# Editing a minibinder against a DUF3291 domain-containing protein from Flavobacteriia

Target sequence: MIAYISKNEFRNPMLGFKLNQQKAQLLKIAKRTKGFRGLQTKWSVNGVYFMTLWKSEEQLDAFLARTDVKEIFESRIKQIDVHTYRISAINFIPWREVIAMMSRHSNRLSAVN

Starting binder: DEEEEELERLALALLRLARKAARYIRSEAQEDRLSEAKEAIYDAFNNGDRKALRRAQKAIRRFYREVSSQ

In silico complex, binder last:
């Protein structure tokens, strides 16, 4: 399986409401998409992490290629600092490990734990 | 519209309390509890669910008291 993780950093808390609404929209689409295995969320001080789990990278790519999915992601680009990762996994990755992996990008720090 | 604005003001106040609580966190378990409390606030507001928002309010207030007094 493959985990698709996004780290979304923002200063304006109103963006958290928008991101949470978009998460719900993406989840509805993902539930109808072949290979989807689940979604986990981790809210932090400076943003939010989303993790989706997929049976294969091909099925993840098919999801990301959908016009409605692209539209949602494109509507969020302003004012949000977004980093994405793809990680081979058997199951959801513990959030401690996810945050550690993303912290290895020396110019980016996780929100306070 | 006026009801949505009131729910928004309450939800923002609860998120400010969550930010205050974050300063006292000392463990991964407390981080997870704060994340869950924030998710409940966001979900309740997005669903327009006043009862759920009041439940989230109780949860974040209790959490704040626990971490600020440890």
């Amino acid at each position: 399986m493959i985990a698709y993780i996004s780290k979304n950093e923002f200063r304006n808390p109103m963006l958290g409401f928008k991101l949470n609404q978009q998460k719900a929209q993406l989840l509805k689409i993902a539930k109808r998409t072949k290979g989807f295995r689940g979604l986990q969320t981790k809210w932090s001080v400076n943003g939010v992490y989303f993790m989706t789990l997929w049976k294969s990278e091909e099925q993840l790519d098919a999801f990301l290629a959908r016009t409605d999915v692209k539209e949602i992601f494109e509507s969020r680009i302003k004012q949000i600092d977004v980093h994405t990762y793809r990680i081979s996994a058997i199951n959801f990755i513990p959030w401690r490990e996810v945050i550690a992996m993303m912290s290895r990008h020396s110019n980016r720090l996780s929100a306070v734990n | 519209d006026e009801e949505e604005e009131e729910l928004e003001r309450l939800a923002l106040a609860l998120l400010r309390l969550a930010r205050k609580a974050a300063r006292y966190i000392r463990s991964e378990a407390q981080e997870d509890r704060l994340s869950e409390a924030k998710e409940a606030i966001y979900d309740a507001f997005n669903n327009g669910d006043r009862k759920a928002l009041r439940r989230a309010q109780k949860a974040i207030r209790r959490f704040y008291r626990e971490v600020s007094s440890q």

All structures and binding effects described here were computed rather than measured, and they may be mistaken.

## E28A/S35G

In the binder's second helix, Glu28 formed a salt bridge with target Arg96, while Ser35 lay against target Lys42 and Trp43 and hydrogen-bonded to the Trp43 backbone. Replacing both left predicted binding about level, and the starting sequence remained the working design. Ala28 made no lasting contact, and Gly35 only grazed Trp43. New packing elsewhere, on target Pro13 and Val45, may have offset the losses.

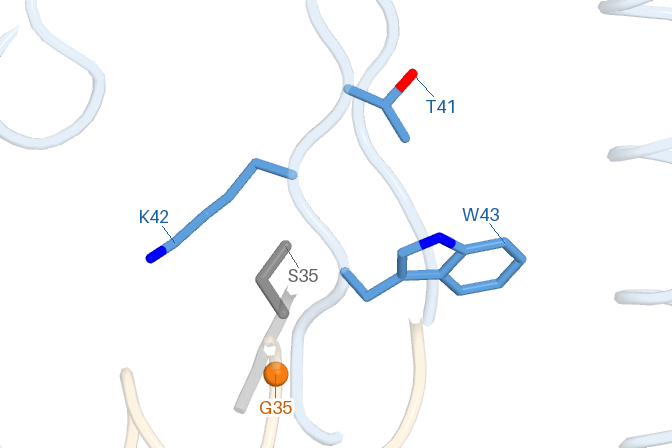
S35G beside target Thr41, Lys42 and Trp43, with the old side chain gray, the new one orange and target residues blue. These views use one predicted model apiece and draw its polar contacts as dashes; some don't hold up in repeat predictions, and the text doesn't count them.

## A11T

Binder Ala11, in the first helix, rested on target Phe17. Threonine there brought a predicted loss and was dropped. It still touched Phe17, and contacts were added elsewhere, so the contacts alone did not explain the result. A polar, β-branched side chain may have suited this helical position beside an aromatic ring less well than alanine.

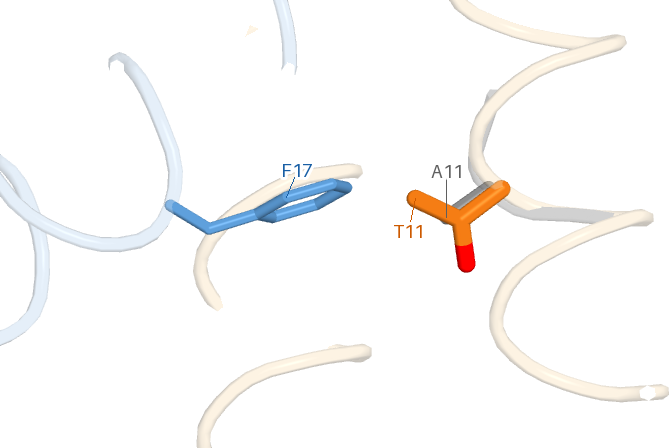
A11T next to target Phe17.

## E39R

Binder Glu39, in the second helix, paired with target Lys23 and leaned on Trp43. Reversing its charge made no appreciable predicted difference, and the edit was not kept. Arg39 hardly reached Trp43, but binder Asp43 took up a salt bridge with Lys23, which may have compensated.

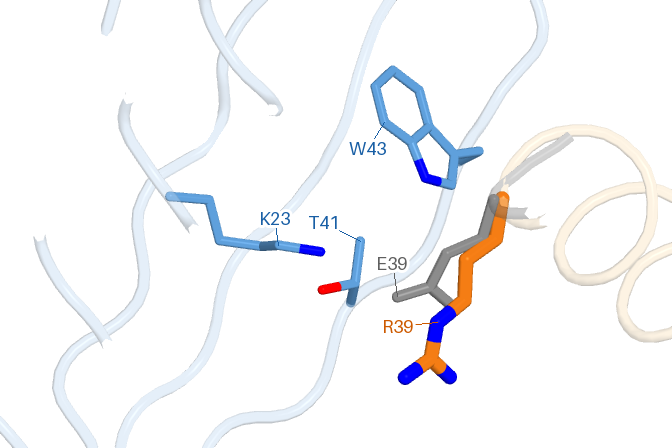
E39R with target Lys23, Thr41 and Trp43.

## E31D

Glu31, in the binder's second helix, only brushed target Lys42. Shortening it to aspartate gave a predicted gain, and this mutant became the working design. Asp31 formed a salt bridge with Lys42, already the partner of binder Asp32. The shorter side chain probably held its carboxylate in a better place to meet the lysine, with less flexibility to give up on binding.

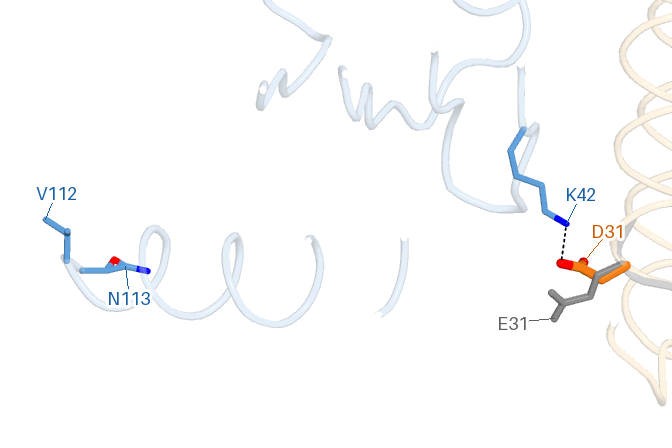
E31D near target Lys42, Val112 and Asn113.

## A22T/Y42K

Binder Ala22, in the first helix, lay just within reach of target Val45. Binder Tyr42, in the second, packed broadly on target Gly16, Phe17, Asn20 and Trp43. The double mutant suffered a large predicted loss and was discarded. It could not be placed reliably on the target, so its contacts were unknown. Putting a charge where a ring had covered a largely nonpolar surface was the likelier cause, although the two edits were not separated.

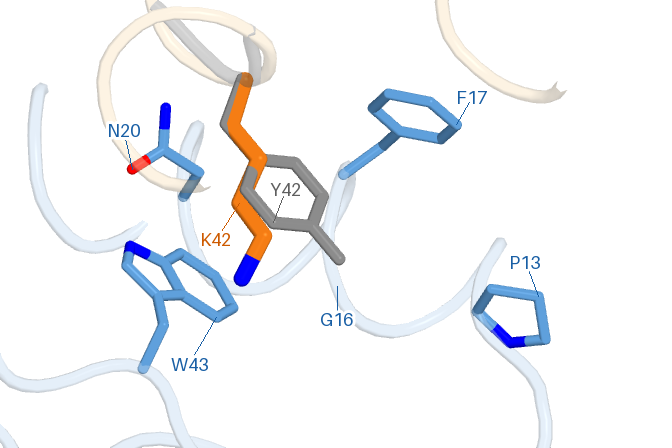
Y42K, laid onto the working design's pose, with target Pro13, Gly16, Phe17, Asn20 and Trp43.

## E39D

This edit shortened binder Glu39, the partner of target Lys23 and Trp43. Predicted binding held steady, and glutamate stayed. Asp39 preserved the salt bridge and the packing and added a hydrogen bond to Trp43. Either acid could apparently span the gap, and the extra bond brought no evident benefit.

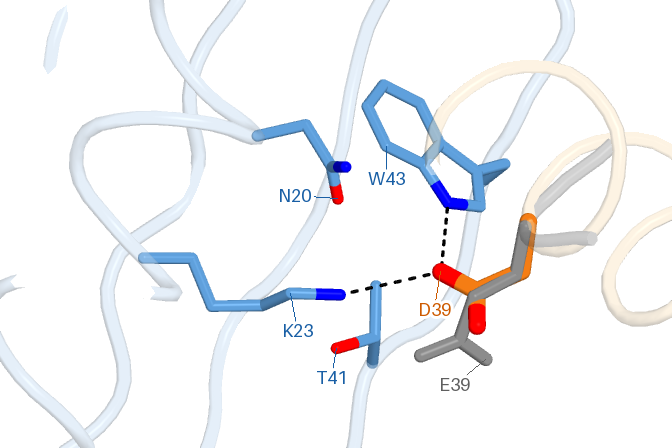
E39D among target Asn20, Lys23, Thr41 and Trp43.

## E28D

In the current working design, binder Glu28 made only glancing contact with target Arg96. Aspartate produced neither a predicted gain nor a loss and was not adopted. It did pack against Arg96 and form a salt bridge. Together with the earlier alanine mutant, this suggested that the pairing contributed little, perhaps because water competed for both charges.

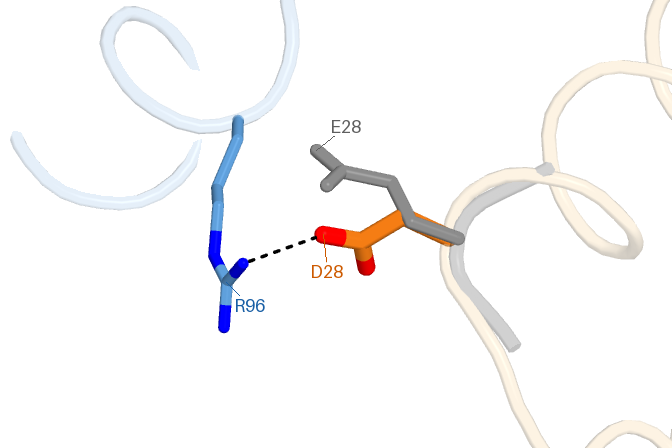
E28D opposite target Arg96.

## R50E

Arg50, in the binder's third helix, had no persistent contact with the target. The prediction was essentially unchanged by glutamate, and the working design stood. Glu50 made no lasting contact either, which probably explained why even a charge reversal was tolerated.

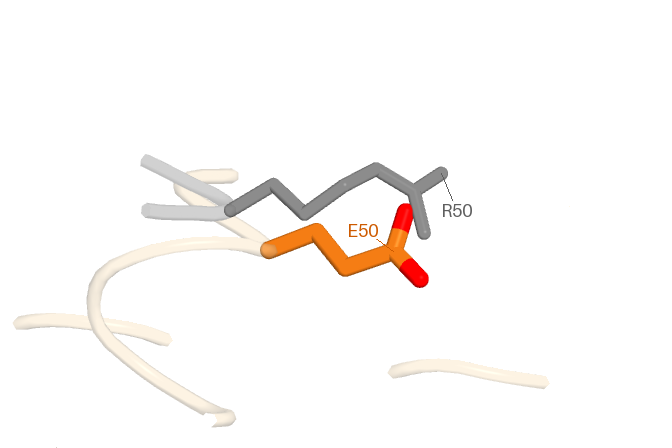
R50E, with no target residue near enough to be drawn.

## D43F

Binder Asp43, in the second helix, hydrogen-bonded to target Asn20. A predicted loss followed its replacement with phenylalanine, and the mutant was set aside. The ring scarcely met Asn20. The edit appeared to have traded a polar bond for a hydrophobic group that found little to pack against.

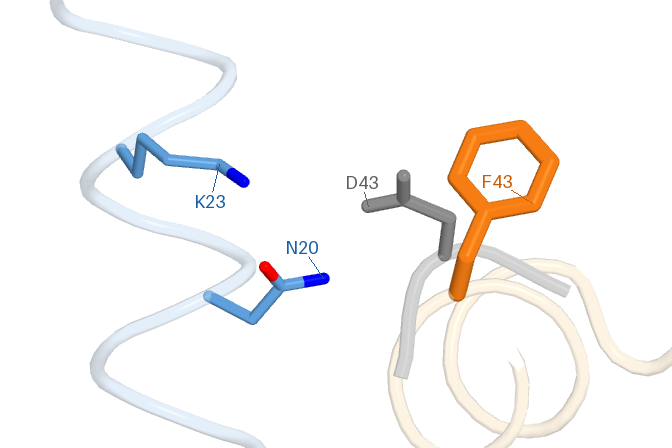
D43F facing target Asn20 and Lys23.

## E39F

Binder Glu39, which bridged to target Lys23 and rested on Trp43, was next exchanged for phenylalanine. The result was a predicted loss, so glutamate was retained. Phe39 only skimmed target Asn20, Lys23 and Trp43, and binder Asp43 lost its hydrogen bond to Asn20. Since arginine had been tolerated, removing the acid was unlikely to be the whole cause. More plausibly, the rigid ring disturbed the neighboring polar contacts and offered no substitute.

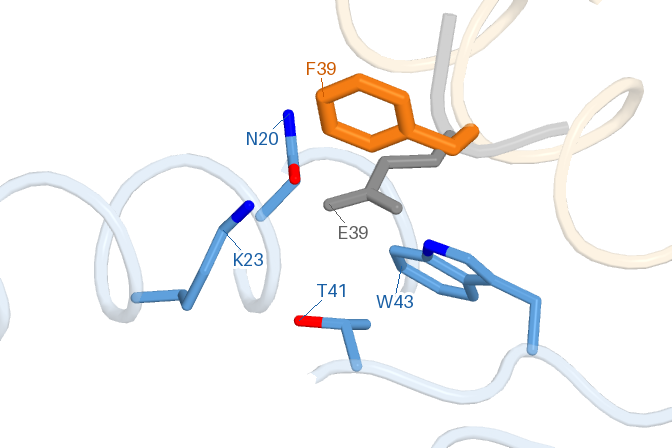
E39F with target Asn20, Lys23, Thr41 and Trp43.

## E8I/K38I

Binder Glu8, in the first helix, packed on target Met14. Binder Lys38, in the second, lay on target Trp43 and hydrogen-bonded to the backbone of Ser44. With isoleucine at both positions the mutant showed a predicted gain and became the working design.

Ile8 reached target Met14 and Phe17, while Ile38 gave up the hydrogen bond and packed along target Trp43, Ser44 and Val45. In addition, binder Arg19 engaged target Val45 and Asn46, and binder Tyr42 bonded to the backbone of target Pro13. Replacing charged groups with hydrocarbon beside nonpolar surfaces probably helped, but this mutant could not show how much each edit contributed.

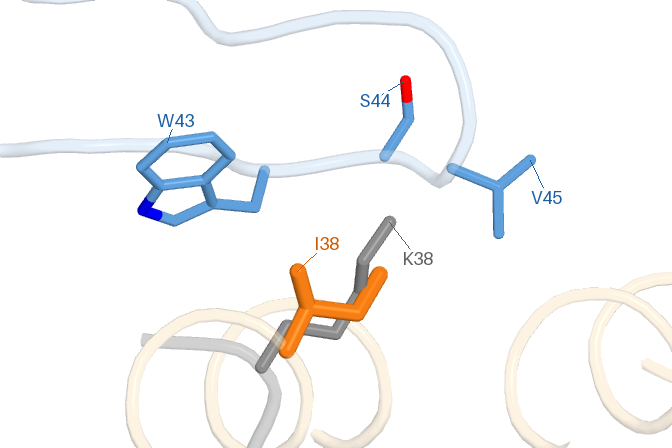
K38I along target Trp43, Ser44 and Val45.

## D32N/N46T

In the binder's second helix, Asp32 formed a salt bridge with target Lys42, and Asn46 hydrogen-bonded to the backbone of target Phe17. The paired edits were neutral in the prediction and were not carried forward. Asn32 still hydrogen-bonded to Lys42, while Thr46 and the backbone of binder Tyr42 bonded to target Asn20. One set of polar contacts seemed to have replaced another, with binder Asp31 still available to balance the lysine's charge.

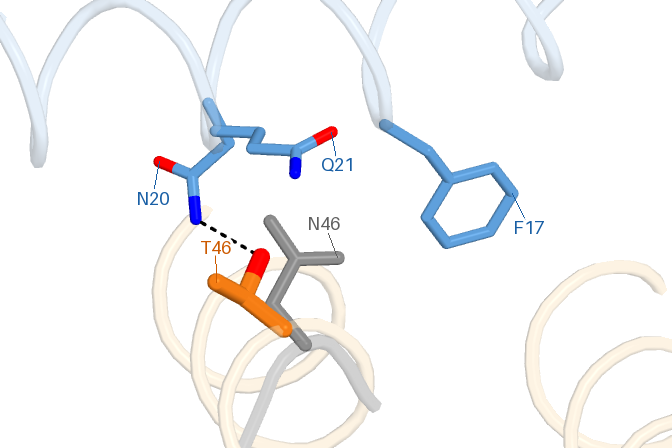
N46T near target Phe17, Asn20 and Gln21.

## F45W

Binder Phe45, in the second helix, packed against target Phe17. Enlarging it to tryptophan had little predicted effect, and phenylalanine remained. Trp45 touched the same residue and gained no other partner, suggesting that the smaller ring already covered the useful surface.

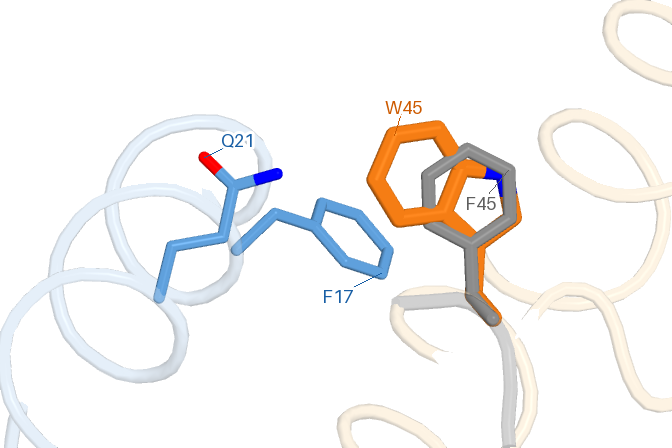
F45W beside target Phe17 and Gln21.

## Y42M

Binder Tyr42 covered target Gly16, Phe17, Asn20 and Trp43 and hydrogen-bonded to the Pro13 backbone. Methionine left predicted binding much as it was, and tyrosine was kept. Met42 packed on the same residues without the hydrogen bond, while binder Ile8 lost contact with target Met14. Nonpolar bulk therefore seemed to matter more than the ring or its hydroxyl, consistent with the suspicion that lysine's charge had been harmful here.

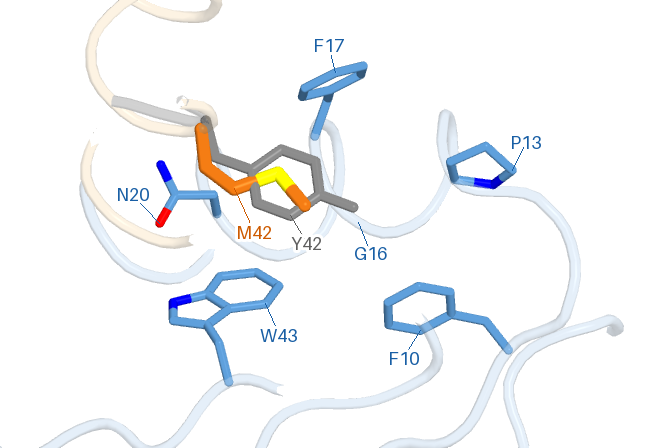
Y42M with target Phe10, Pro13, Gly16, Phe17, Asn20 and Trp43.

## A22S/R61K

Binder Ala22 was in slight contact with target Val45, and Arg61, in the third helix, had no regular target partner. No predicted gain or loss emerged, and neither edit was retained. Ser22 remained at the fringe of Val45, and Lys61 stayed clear of the target. Both were conservative changes at positions that apparently did little for recognition.

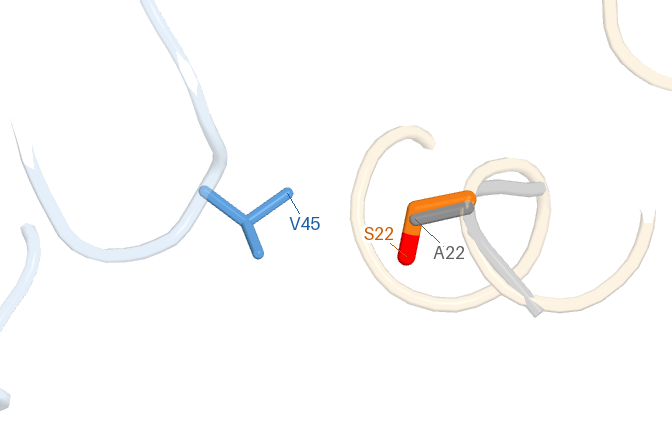
A22S near target Val45.

## D32Y

Here binder Asp32, salt-bridged to target Lys42, was replaced with tyrosine. The mutant roughly matched the working design in predicted binding and did not displace it. Tyr32 packed on Lys42 and reached target Trp95. That packing may have repaid the lost salt bridge, or the bridge may have been dispensable with binder Asp31 nearby.

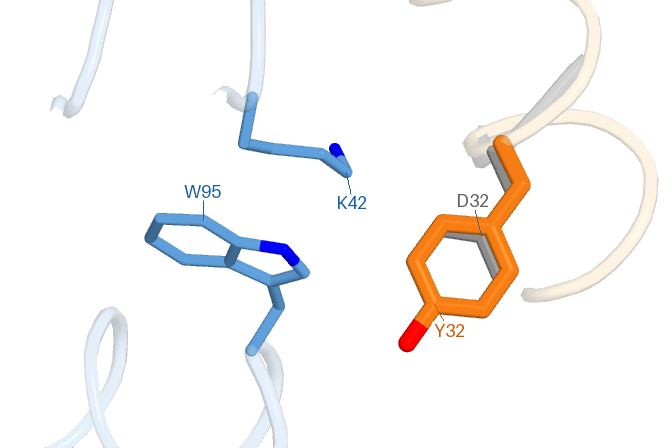
D32Y against target Lys42 and Trp95.

## I8A

Binder Ile8 packed on target Met14 and Phe17. Trimming it to alanine caused no clear predicted change, and isoleucine stayed. Ala8 had no sustained target contact, so the isoleucine's packing appeared to be worth little. This pointed toward K38I as the source of the earlier gain, although removing Glu8 could also have helped.

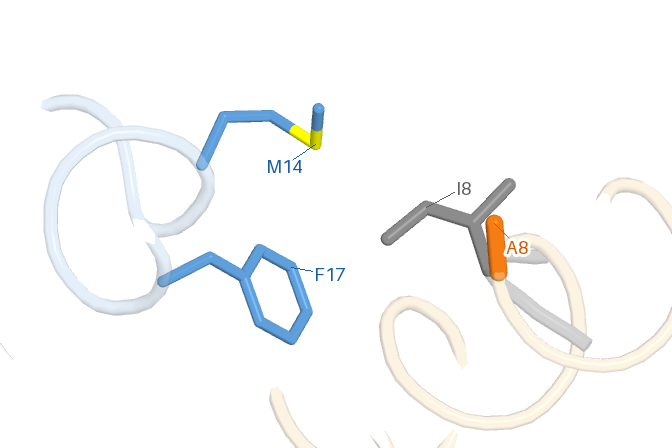
I8A beside target Met14 and Phe17.

## The final design

The best design carried E8I/E31D/K38I. It showed a large predicted gain over the starting binder, and its interface was modelled with confidence.

Final binder: DEEEEELIRLALALLRLARKAARYIRSEAQDDRLSEAIEAIYDAFNNGDRKALRRAQKAIRRFYREVSSQ

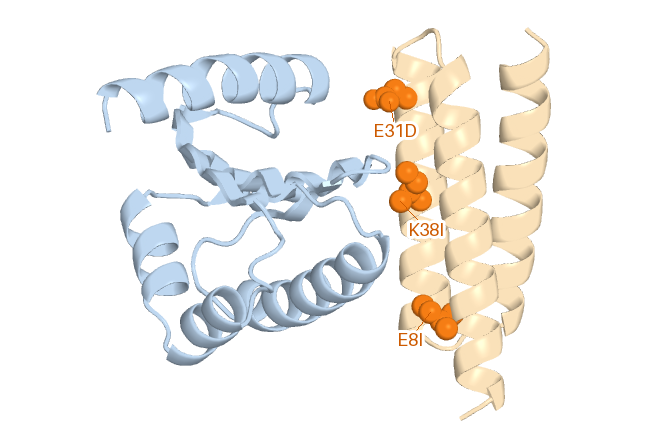
The whole final complex, with the target pale blue, the binder pale orange and the side chains that differ from the start shown as orange spheres.

## What the predictions favored

The predictions favored nonpolar cover for target Phe17 and Trp43. Binder position 42 spanned both and accepted tyrosine or methionine. Binder Ala11, Leu15 and Phe45 surrounded Phe17, with alanine preferred to threonine at 11 and no advantage from a larger ring at 45. Binder Leu12 covered target Pro13 and Met14, and isoleucine at binder position 38 probably suited the stretch from target Trp43 to Val45.

Around this core, the predictions favored well-placed polar groups: aspartate at binder position 31 for target Lys42, aspartate at 43 for target Asn20, and a polar side chain at 39, where either acid paired with target Lys23. Binder positions 8, 28, 32, 35, 46, 50 and 61 tolerated the changes tried, some only tested in pairs. The edits to avoid were phenylalanine at binder position 39 or 43, threonine at 11, and A22T/Y42K, in which a charge on the nonpolar core was the main suspect.